# Mutations in a minibinder against a Bacteroidota PPC domain-containing protein

The target was a PPC domain-containing protein from Bacteroidota.

Target sequence: MVVVRLKQHTDLLGGLKEAVQKEQIDNAVILSGIGSLTSYHLHVVDNNTFPTENVFFKDSIPVDLTSVNGYVFNGKVHAHINISDENMAIGGHLEPGSSVFTFAIITIGVFNDEINLNRFDDKYWK

Starting binder sequence: MIVTLEVSEEKSLKDIAKEIEKVLPGVKIVFNDDSNEYDYEEIEAITDFIAKALGVQFILKRS

In silico complex, binder last:
């Protein structure tokens, strides 16, 4: 198990990618994550048919980071987040530009070499 | 399992992280900064995460 603590001003996605690379994590589950942000950037799908386009939400406002969930697929971070403030809560696919305010703490369960998540992020895999 | 940690202003987050790693050798705690500060609220947050993930109880004795 790897617990990642990211300092103020760290890009949440960039910090996760850097930790995954440094710790040589190939396949893993992101079990939980919380913290606070000064900005957020995330996307959702625009429709329920292929091909899809992304709808992006971003702002430079203080929010709580209430969840981080996802996987590491062959060294590639695939994370979804939820954020909230006093007026709203939204979630989606984590994008660069979500900056840590106080700290972010993410818990990662690392799979052993026998577990291979190759192609699990392939939306066209049948 | 119950893990007791003595916490005080003389111990940084990284000092406590090393104590946790010694007691729980399957856990690695990584930081992206050089900070060596004491912060009780962060110690509580980190221990709470680990407790929930592993079913371990932490007792934080402030001194």
């Amino acid at each position: 198990m790897v617990v990642v603590r990211l300092k103020q001003h760290t890009d949440l996605l960039g910090g996760l990618k850097e930790a995954v690379q440094k710790e040589q994590i190939d396949n893993a589950v992101i079990l939980s994550g919380i913290g606070s942000l000064t900005s957020y950037h995330l996307h959702v799908v625009d429709n329920n048919t292929f091909p899809t386009e992304n709808v992006f939400f971003k702002d430079s406002i203080p929010v709580d980071l209430t969840s981080v969930n996802g996987y590491v697929f062959n060294g590639k971070v695939h994370a979804h987040i939820n954020i909230s403030d006093e007026n709203m809560a939204i979630g989606g696919h984590l994008e660069p530009g979500s900056s840590v305010f106080t700290f972010a703490i993410i818990t990662i369960g690392v799979f052993n070499d026998e577990i291979n998540l190759n192609r699990f992020d392939d939306k066209y895999w049948k | 399992m119950i893990v007791t940690l003595e916490v005080s202003e003389e111990k940084s987050l990284k000092d406590i992280a090393k104590e946790i790693e010694k007691v729980l050798p399957g856990v690695k705690i990584v930081f992206n900064d050089d900070s060596n500060e004491y912060d009780y609220e962060e110690i509580e947050a980190i221990t709470d995460f680990i407790a929930k993930a592993l079913g371990v109880q932490f007792i934080l004795k402030r001194s």

All structures and binding changes described here were predicted by computer modelling, and none was measured.

## p.Met1Leu

The p.Met1Leu variant showed essentially unchanged predicted binding relative to the starting binder, which remained the baseline. Neither methionine nor leucine at the binder's flexible N-terminus made lasting contact with the target, so the exchange probably had little to act on.

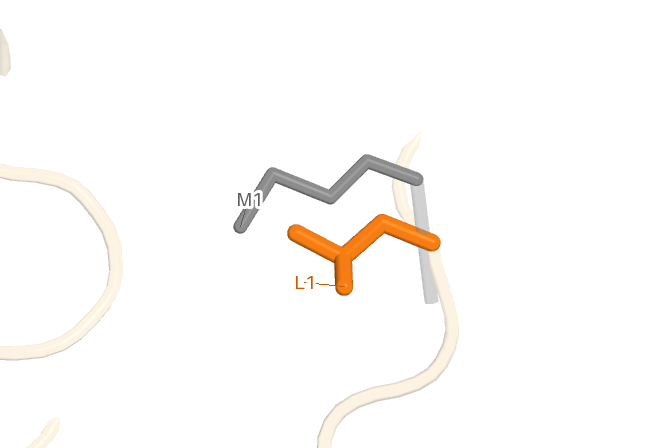
Binder mutation p.Met1Leu, with the old side chain in gray and the new one in orange; target residues, blue in these close-ups, were too distant to be drawn. Dashes in these pictures mark polar contacts in a single prediction; the text counts only contacts that most of the models share.

## p.Val23Ala and p.Ala45Leu

With p.Val23Ala and p.Ala45Leu, predicted binding improved, and this design became the baseline. Position 23, in the binder's first helix, stayed clear of the target. In the second helix, Ala45 had only grazed target Phe103 and Ile105, whereas Leu45 rested against both and reached target Ile34. Better coverage of this hydrophobic patch was the likely explanation, although the mutations were not tested separately.

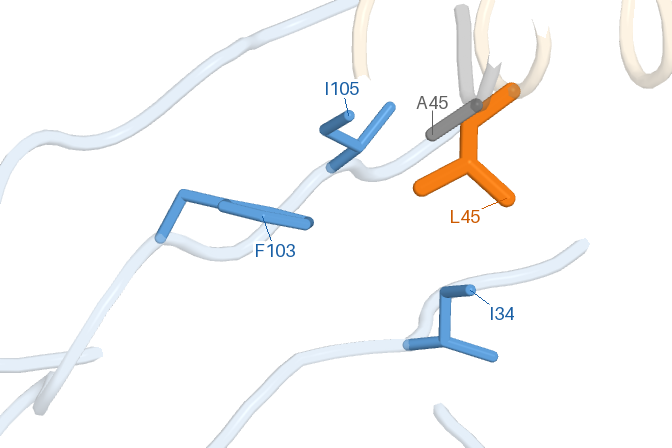
Binder mutation p.Ala45Leu with target Ile34, Phe103 and Ile105.

## p.Glu42Asp

What p.Glu42Asp produced was weaker predicted binding, and it was not retained. Glu42, in the binder's second helix, had formed a salt bridge with target Arg5 while lying against target Phe103. Aspartate, one methylene shorter, kept the salt bridge but lost the ring contact. Binder Ile29 and Leu45 also parted from target Val3 and Ile34, respectively, and binder Asn32 lost its backbone hydrogen bond to Arg5. Charge alone therefore seemed insufficient here.

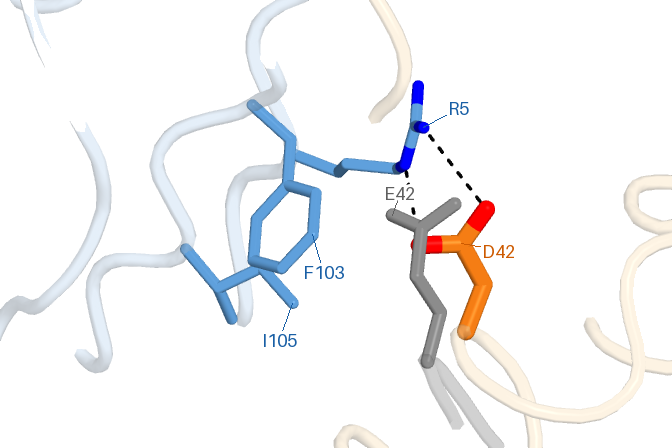
Binder mutation p.Glu42Asp with target Arg5, Phe103 and Ile105.

## p.Lys28Arg, p.Ile29Glu and p.Phe31Tyr

The variant carrying p.Lys28Arg, p.Ile29Glu and p.Phe31Tyr showed far poorer predicted binding and was discarded. These positions lay in the binder's second strand, which paired with the target's N-terminal strand. Binder Lys28 had formed a salt bridge with target Glu23, Ile29 had contacted target Val3, and Phe31 had lain against target Arg5. The variant could not be placed reliably on the target, so its contacts were unknown. A carboxylate in place of the hydrophobic Ile29 was one plausible cause.

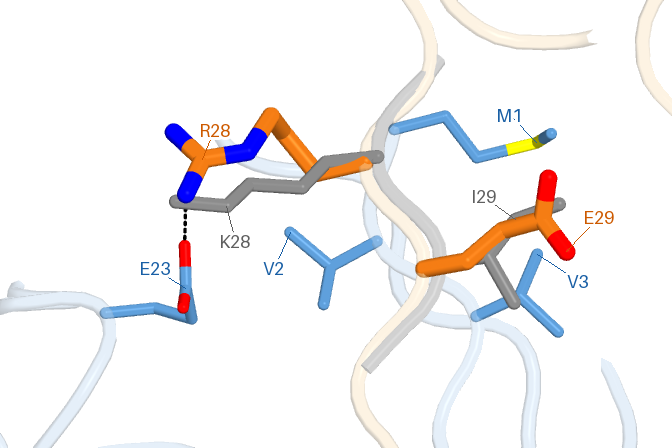
Binder mutations p.Lys28Arg and p.Ile29Glu with target Met1, Val2, Val3 and Glu23.

## p.Phe49Leu

When p.Phe49Leu was introduced, predicted binding improved, and the mutation joined the baseline. Phe49, in the binder's second helix, had contacted target Ile34 and Ile105. Leucine kept the Ile105 contact and met target Thr107 instead of Ile34. A smaller, branched side chain may have fitted this strand surface more comfortably than a rigid ring.

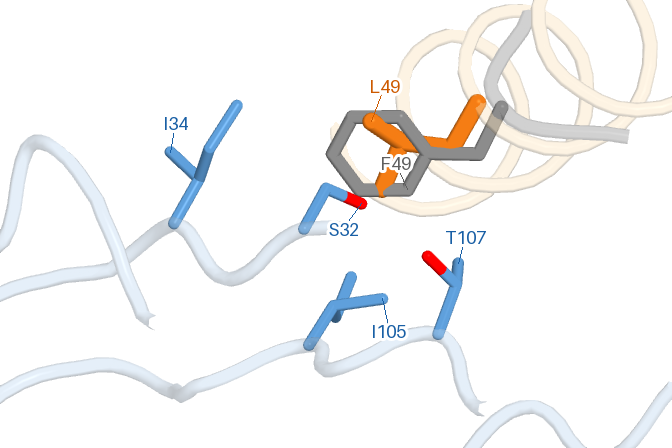
Binder mutation p.Phe49Leu with target Ser32, Ile34, Ile105 and Thr107.

## p.Phe31Arg and p.Leu54Ala

What p.Phe31Arg and p.Leu54Ala produced was much weaker predicted binding, and neither was kept. Binder Arg31 still lay against target Arg5, but brought a positive charge close to another. In the second helix, Ala54 scarcely reached target Met1, which leucine had covered. Binder Ile50 gained contact with that methionine, while Ile29 and Glu42 lost target Val3 and Phe103, respectively. Repulsion and reduced hydrophobic burial could each have contributed.

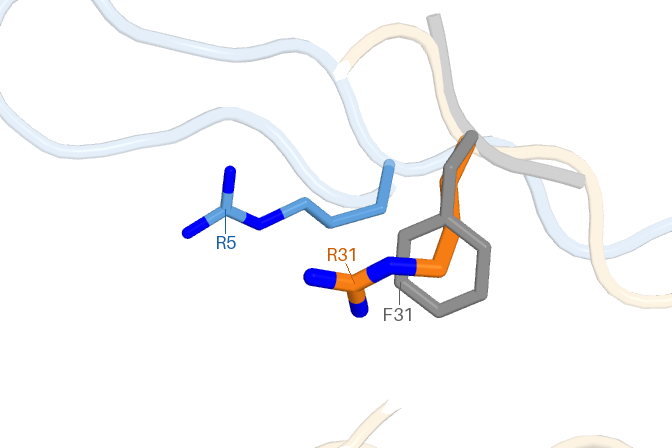
Binder mutation p.Phe31Arg with target Arg5.

## p.Ser35Ala

The p.Ser35Ala variant showed about the same predicted binding, and the baseline stood. Neither side chain at this binder loop position engaged the target consistently. The backbone of binder Glu37 gained a hydrogen bond to target Arg5, and binder Ile46 met target Val3, without evident benefit.

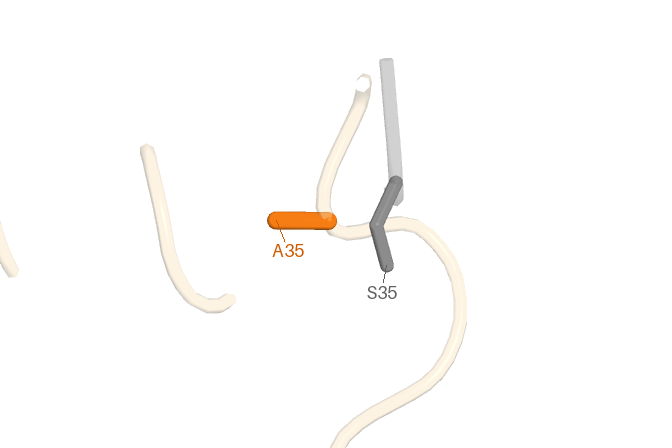
Binder mutation p.Ser35Ala, with no target residue near enough to be drawn.

## p.Ser35Ala, p.Glu42Gln and p.Asp48Gly

With p.Ser35Ala, p.Glu42Gln and p.Asp48Gly together, predicted binding improved, and all three entered the baseline. Binder Gln42 replaced the salt bridge to target Arg5 with a hydrogen bond and preserved the contact with target Phe103. Binder Glu37 now formed a salt bridge with Arg5, which Ala35 lightly brushed. Position 48, in the second helix, remained away from the target. Because p.Ser35Ala alone had been neutral, the gain probably depended on one or both of the other mutations, perhaps through the new arrangement around Arg5.

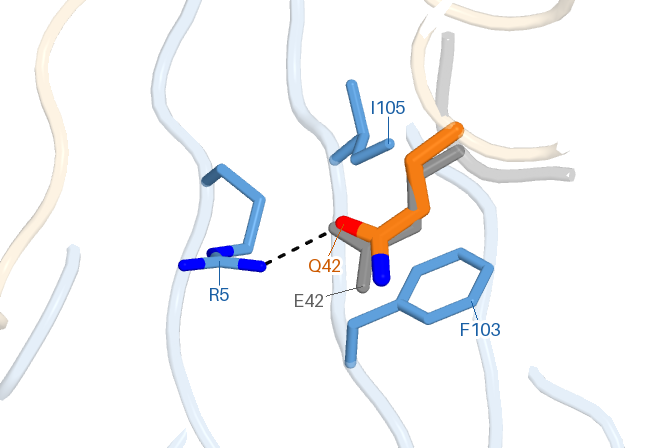
Binder mutation p.Glu42Gln with target Arg5, Phe103 and Ile105.

## p.Gln42Ala

What p.Gln42Ala produced was much weaker predicted binding, and Gln42 was retained. Alanine could neither hydrogen-bond to target Arg5 nor reach target Phe103. Together with the aspartate result, this suggested that binder position 42 needed both a polar tip and enough length to lie against the aromatic ring.

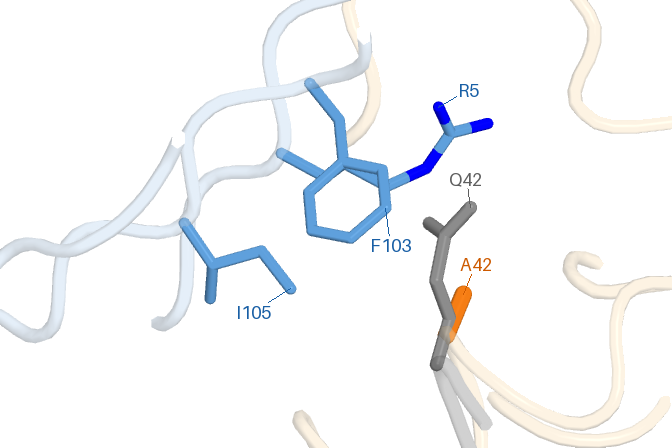
Binder mutation p.Gln42Ala with target Arg5, Phe103 and Ile105.

## p.Lys28Val

The p.Lys28Val variant showed largely unchanged predicted binding and was not adopted. Valine gave up the salt bridge and side-chain contact with target Glu23, but kept the backbone hydrogen bonds to target Met1 and Val3. This binder position thus appeared to contribute mainly through strand pairing, for which β-branched valine is well suited.

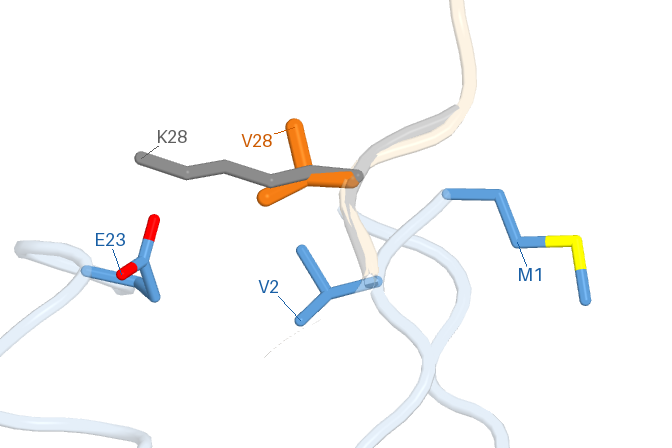
Binder mutation p.Lys28Val with target Met1, Val2 and Glu23.

## p.Ile29Tyr

When p.Ile29Tyr was made, predicted binding was severely compromised, and the baseline was kept. Tyrosine, like isoleucine, contacted target Val3 from the binder's second strand. Binder Leu49 lost target Thr107, while binder Ile50 gained target Met1. These modest shifts did not explain so large an effect, though the bulky ring may have crowded the space between the binder's strand and helix.

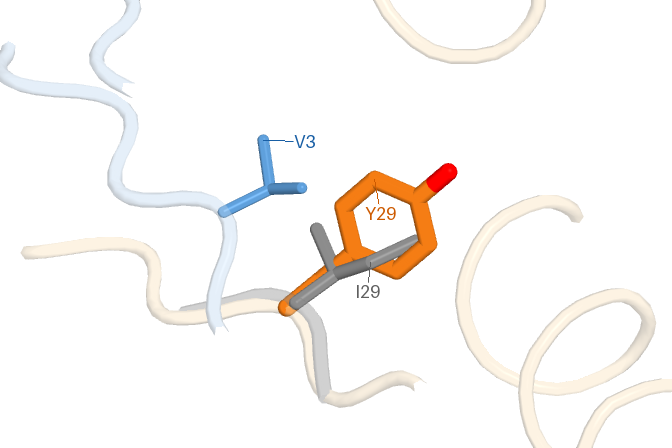
Binder mutation p.Ile29Tyr with target Val3.

## p.Gly26Leu, p.Asn32Tyr and p.Glu37Arg

What the loop mutations p.Gly26Leu, p.Asn32Tyr and p.Glu37Arg produced was far weaker predicted binding, and none was carried forward. Binder Leu26 preserved the backbone hydrogen bond to target Met1. Tyr32 kept its backbone bond to target Arg5 and lay against target Val4, Leu6, Ala19 and Lys22, but forfeited asparagine's hydrogen bonds to target Thr10 and the Lys7 backbone. The charge reversal at position 37 removed a salt bridge to Arg5. Binder Gln42 also left target Phe103. New contacts, including binder Asp34 with Arg5 and Ile50 with Met1, apparently could not compensate, although no single mutation could be blamed.

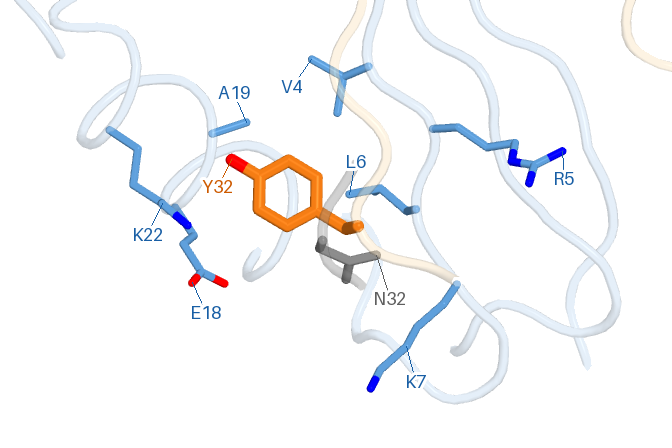
Binder mutation p.Asn32Tyr with target Val4, Arg5, Leu6, Lys7, Glu18, Ala19 and Lys22.

## p.Asn32Asp, p.Gln42Asp and p.Leu49Gln

The variant with p.Asn32Asp, p.Gln42Asp and p.Leu49Gln showed far poorer predicted binding and was set aside. Binder Asp32 preserved asparagine's hydrogen bonds and also lay against target Lys7. Asp42 formed a salt bridge with target Arg5 but missed target Phe103, and binder Asp33 and Glu37 lost their bridges to Arg5. Gln49 traded nonpolar contact for hydrogen bonds to target Thr107 and the Ile105 backbone, while binder Ile29 left target Val3. The shorter residue 42 and the polar residue 49 were the likelier liabilities, since both reduced hydrophobic coverage.

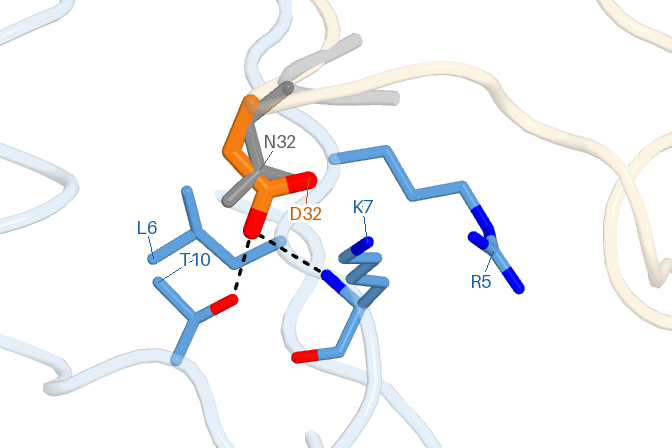
Binder mutation p.Asn32Asp with target Arg5, Leu6, Lys7 and Thr10.

## p.Gln42Asp and p.Leu49Tyr

With p.Gln42Asp and p.Leu49Tyr, predicted binding fell sharply, and the baseline was unchanged. Binder Tyr49 spread over target Ile34, Phe103 and Ile105, but Asp42 had no lasting target contact and binder Leu45 lost Phe103. Around target Arg5, binder Tyr38 and Ile46 made new contacts as the Asp33 and Glu37 salt bridges disappeared. The larger ring may have displaced the helix, although aspartate at position 42 had already been unfavorable alone.

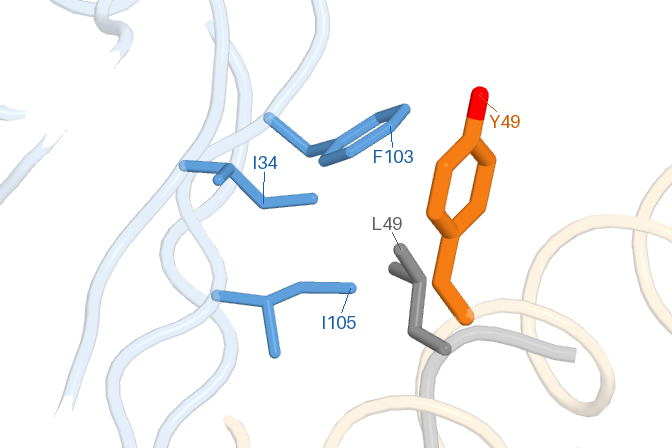
Binder mutation p.Leu49Tyr with target Ile34, Phe103 and Ile105, with the previous binder superimposed on the new pose.

## p.Ala53Glu

What p.Ala53Glu produced was tighter predicted binding, and this design became the baseline. Late in the binder's second helix, alanine had contacted only target Met1, whereas glutamate also reached target Leu31. Binder Glu41 gained contact with target Phe103, and Leu49 with target Ile34. Glu53 formed no salt bridge, so the benefit probably arose from its longer aliphatic portion and closer seating of the helix.

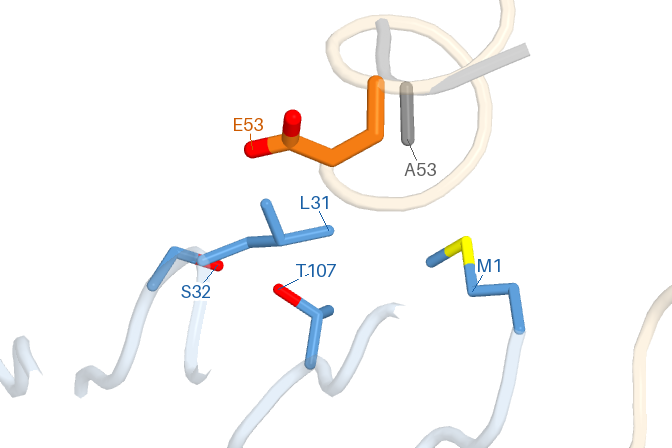
Binder mutation p.Ala53Glu with target Met1, Leu31, Ser32 and Thr107.

## p.Asp33Phe

The p.Asp33Phe variant showed far poorer predicted binding and was dropped. Asp33, in the loop after the binder's second strand, had formed a salt bridge with target Arg5 and lain against target Lys7. No dependable bound arrangement was obtained with phenylalanine. Replacing a small acid with a bulky, neutral ring presumably suited this basic site poorly.

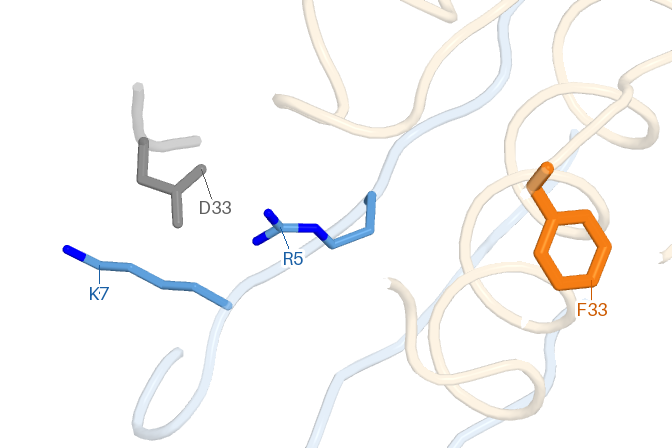
Binder mutation p.Asp33Phe with target Arg5 and Lys7, with the variant superimposed on the earlier design's pose.

## p.Gln42Glu, p.Leu45Ala and p.Glu53Ala

When p.Gln42Glu, p.Leu45Ala and p.Glu53Ala restored three starting residues, predicted binding was compromised, and the reversions were not kept. Binder Glu42 still contacted target Phe103 and regained its salt bridge with target Arg5, while binder Glu37 lost its own. Ala45 only skimmed target Ile34, Phe103 and Ile105, and Ala53 lost target Leu31 and scarcely reached Met1. Thinner coverage by the helix was a likely cause, in keeping with the earlier gains at these positions.

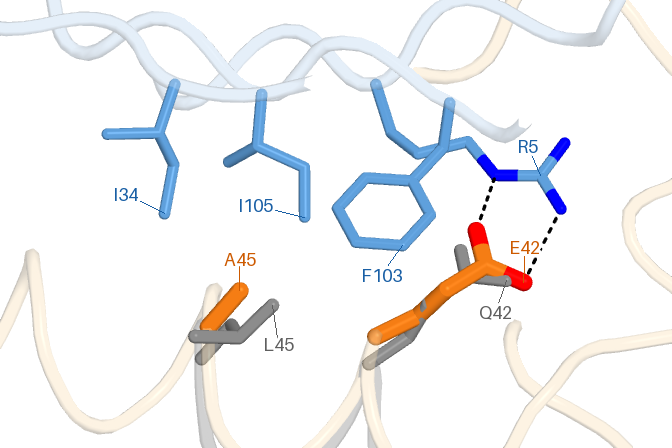
Binder mutations p.Gln42Glu and p.Leu45Ala with target Arg5, Ile34, Phe103 and Ile105.

## p.Asn32Asp, p.Glu41Ile and p.Leu45Arg

What p.Asn32Asp, p.Glu41Ile and p.Leu45Arg produced was practically unaltered predicted binding, so the baseline stood. Binder Asp32 kept the existing hydrogen bonds and added a salt bridge with target Arg5. Ile41 contacted target Phe103, as glutamate had. Arg45 covered target Ile34, Phe103 and Ile105 much as leucine did, presumably with its aliphatic stem. Reach may therefore have mattered more than strict hydrophobicity at position 45, though opposing effects could have cancelled.

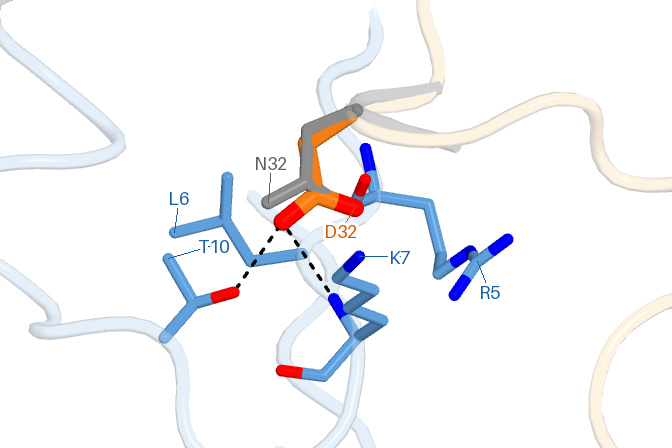
Binder mutation p.Asn32Asp with target Arg5, Leu6, Lys7 and Thr10.

## p.Glu41Asp

The p.Glu41Asp variant showed about the same predicted binding and was not adopted. The shorter side chain, in the binder's second helix, no longer reached target Phe103, and binder Leu49 lost target Ile34. These contacts appeared dispensable, in contrast to the cost of the same shortening at position 42.

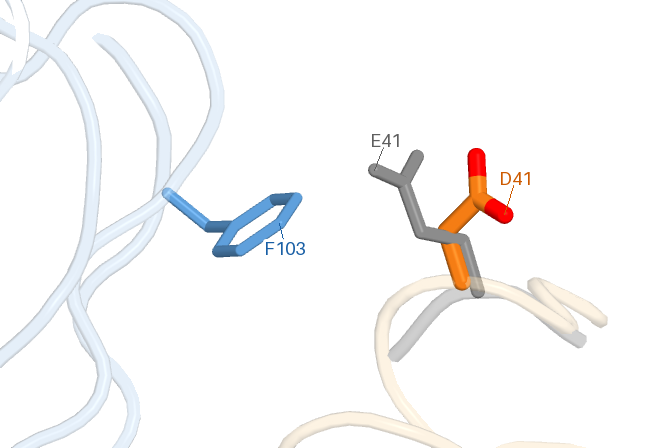
Binder mutation p.Glu41Asp with target Phe103.

## The final design and what the predictions favored

The best design was the baseline established by p.Ala53Glu, which also carried p.Val23Ala, p.Ser35Ala, p.Glu42Gln, p.Ala45Leu, p.Asp48Gly and p.Phe49Leu. Its predicted binding was far better than that of the starting binder, and its interface was modelled with confidence.

Final binder sequence: MIVTLEVSEEKSLKDIAKEIEKALPGVKIVFNDDANEYDYEQIELITGLIAKELGVQFILKRS

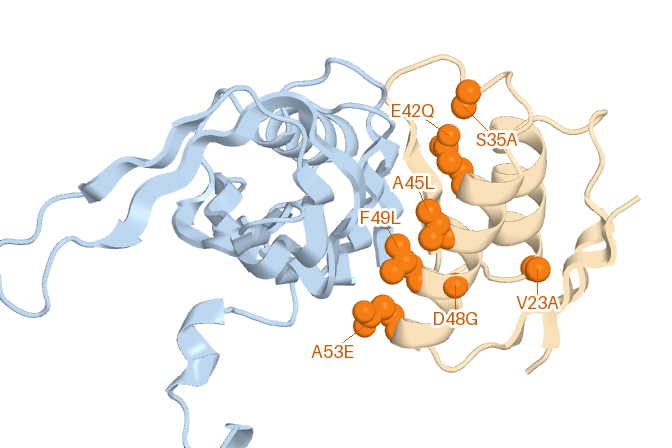
The final complex, with the target in pale blue, the binder in pale orange and side chains that differ from the start as orange spheres.

The predictions favored a binder that paired with the target's N-terminal strand, using the backbone of binder residues 26, 28, 30 and 32 against target Met1, Val3 and Arg5. Isoleucine suited position 29, beside target Val3, while the Lys28 salt bridge was optional. Around target Arg5 and Lys7, the favored binder residues were Phe31, the acidic Asp33 and Glu37, and asparagine or possibly aspartate at 32, bonding to Thr10 and the Lys7 backbone.

On the binder's second helix, the predictions favored a long polar residue at 42, glutamine or glutamate, spanning target Arg5 and Phe103. Position 45 needed enough length to cover target Ile34, Phe103 and Ile105, and leucine was preferred at 49. Glu53 reached target Leu31 and joined Ile50 and Leu54 around target Met1.

The clearest changes to avoid were short side chains at 42, tyrosine at 29 and phenylalanine at 33. With less certainty, because they were tested only in combinations, the predictions also disfavored positive charges near target Arg5, tyrosine at 32, glutamine or tyrosine at 49, and alanine at 45 or 54.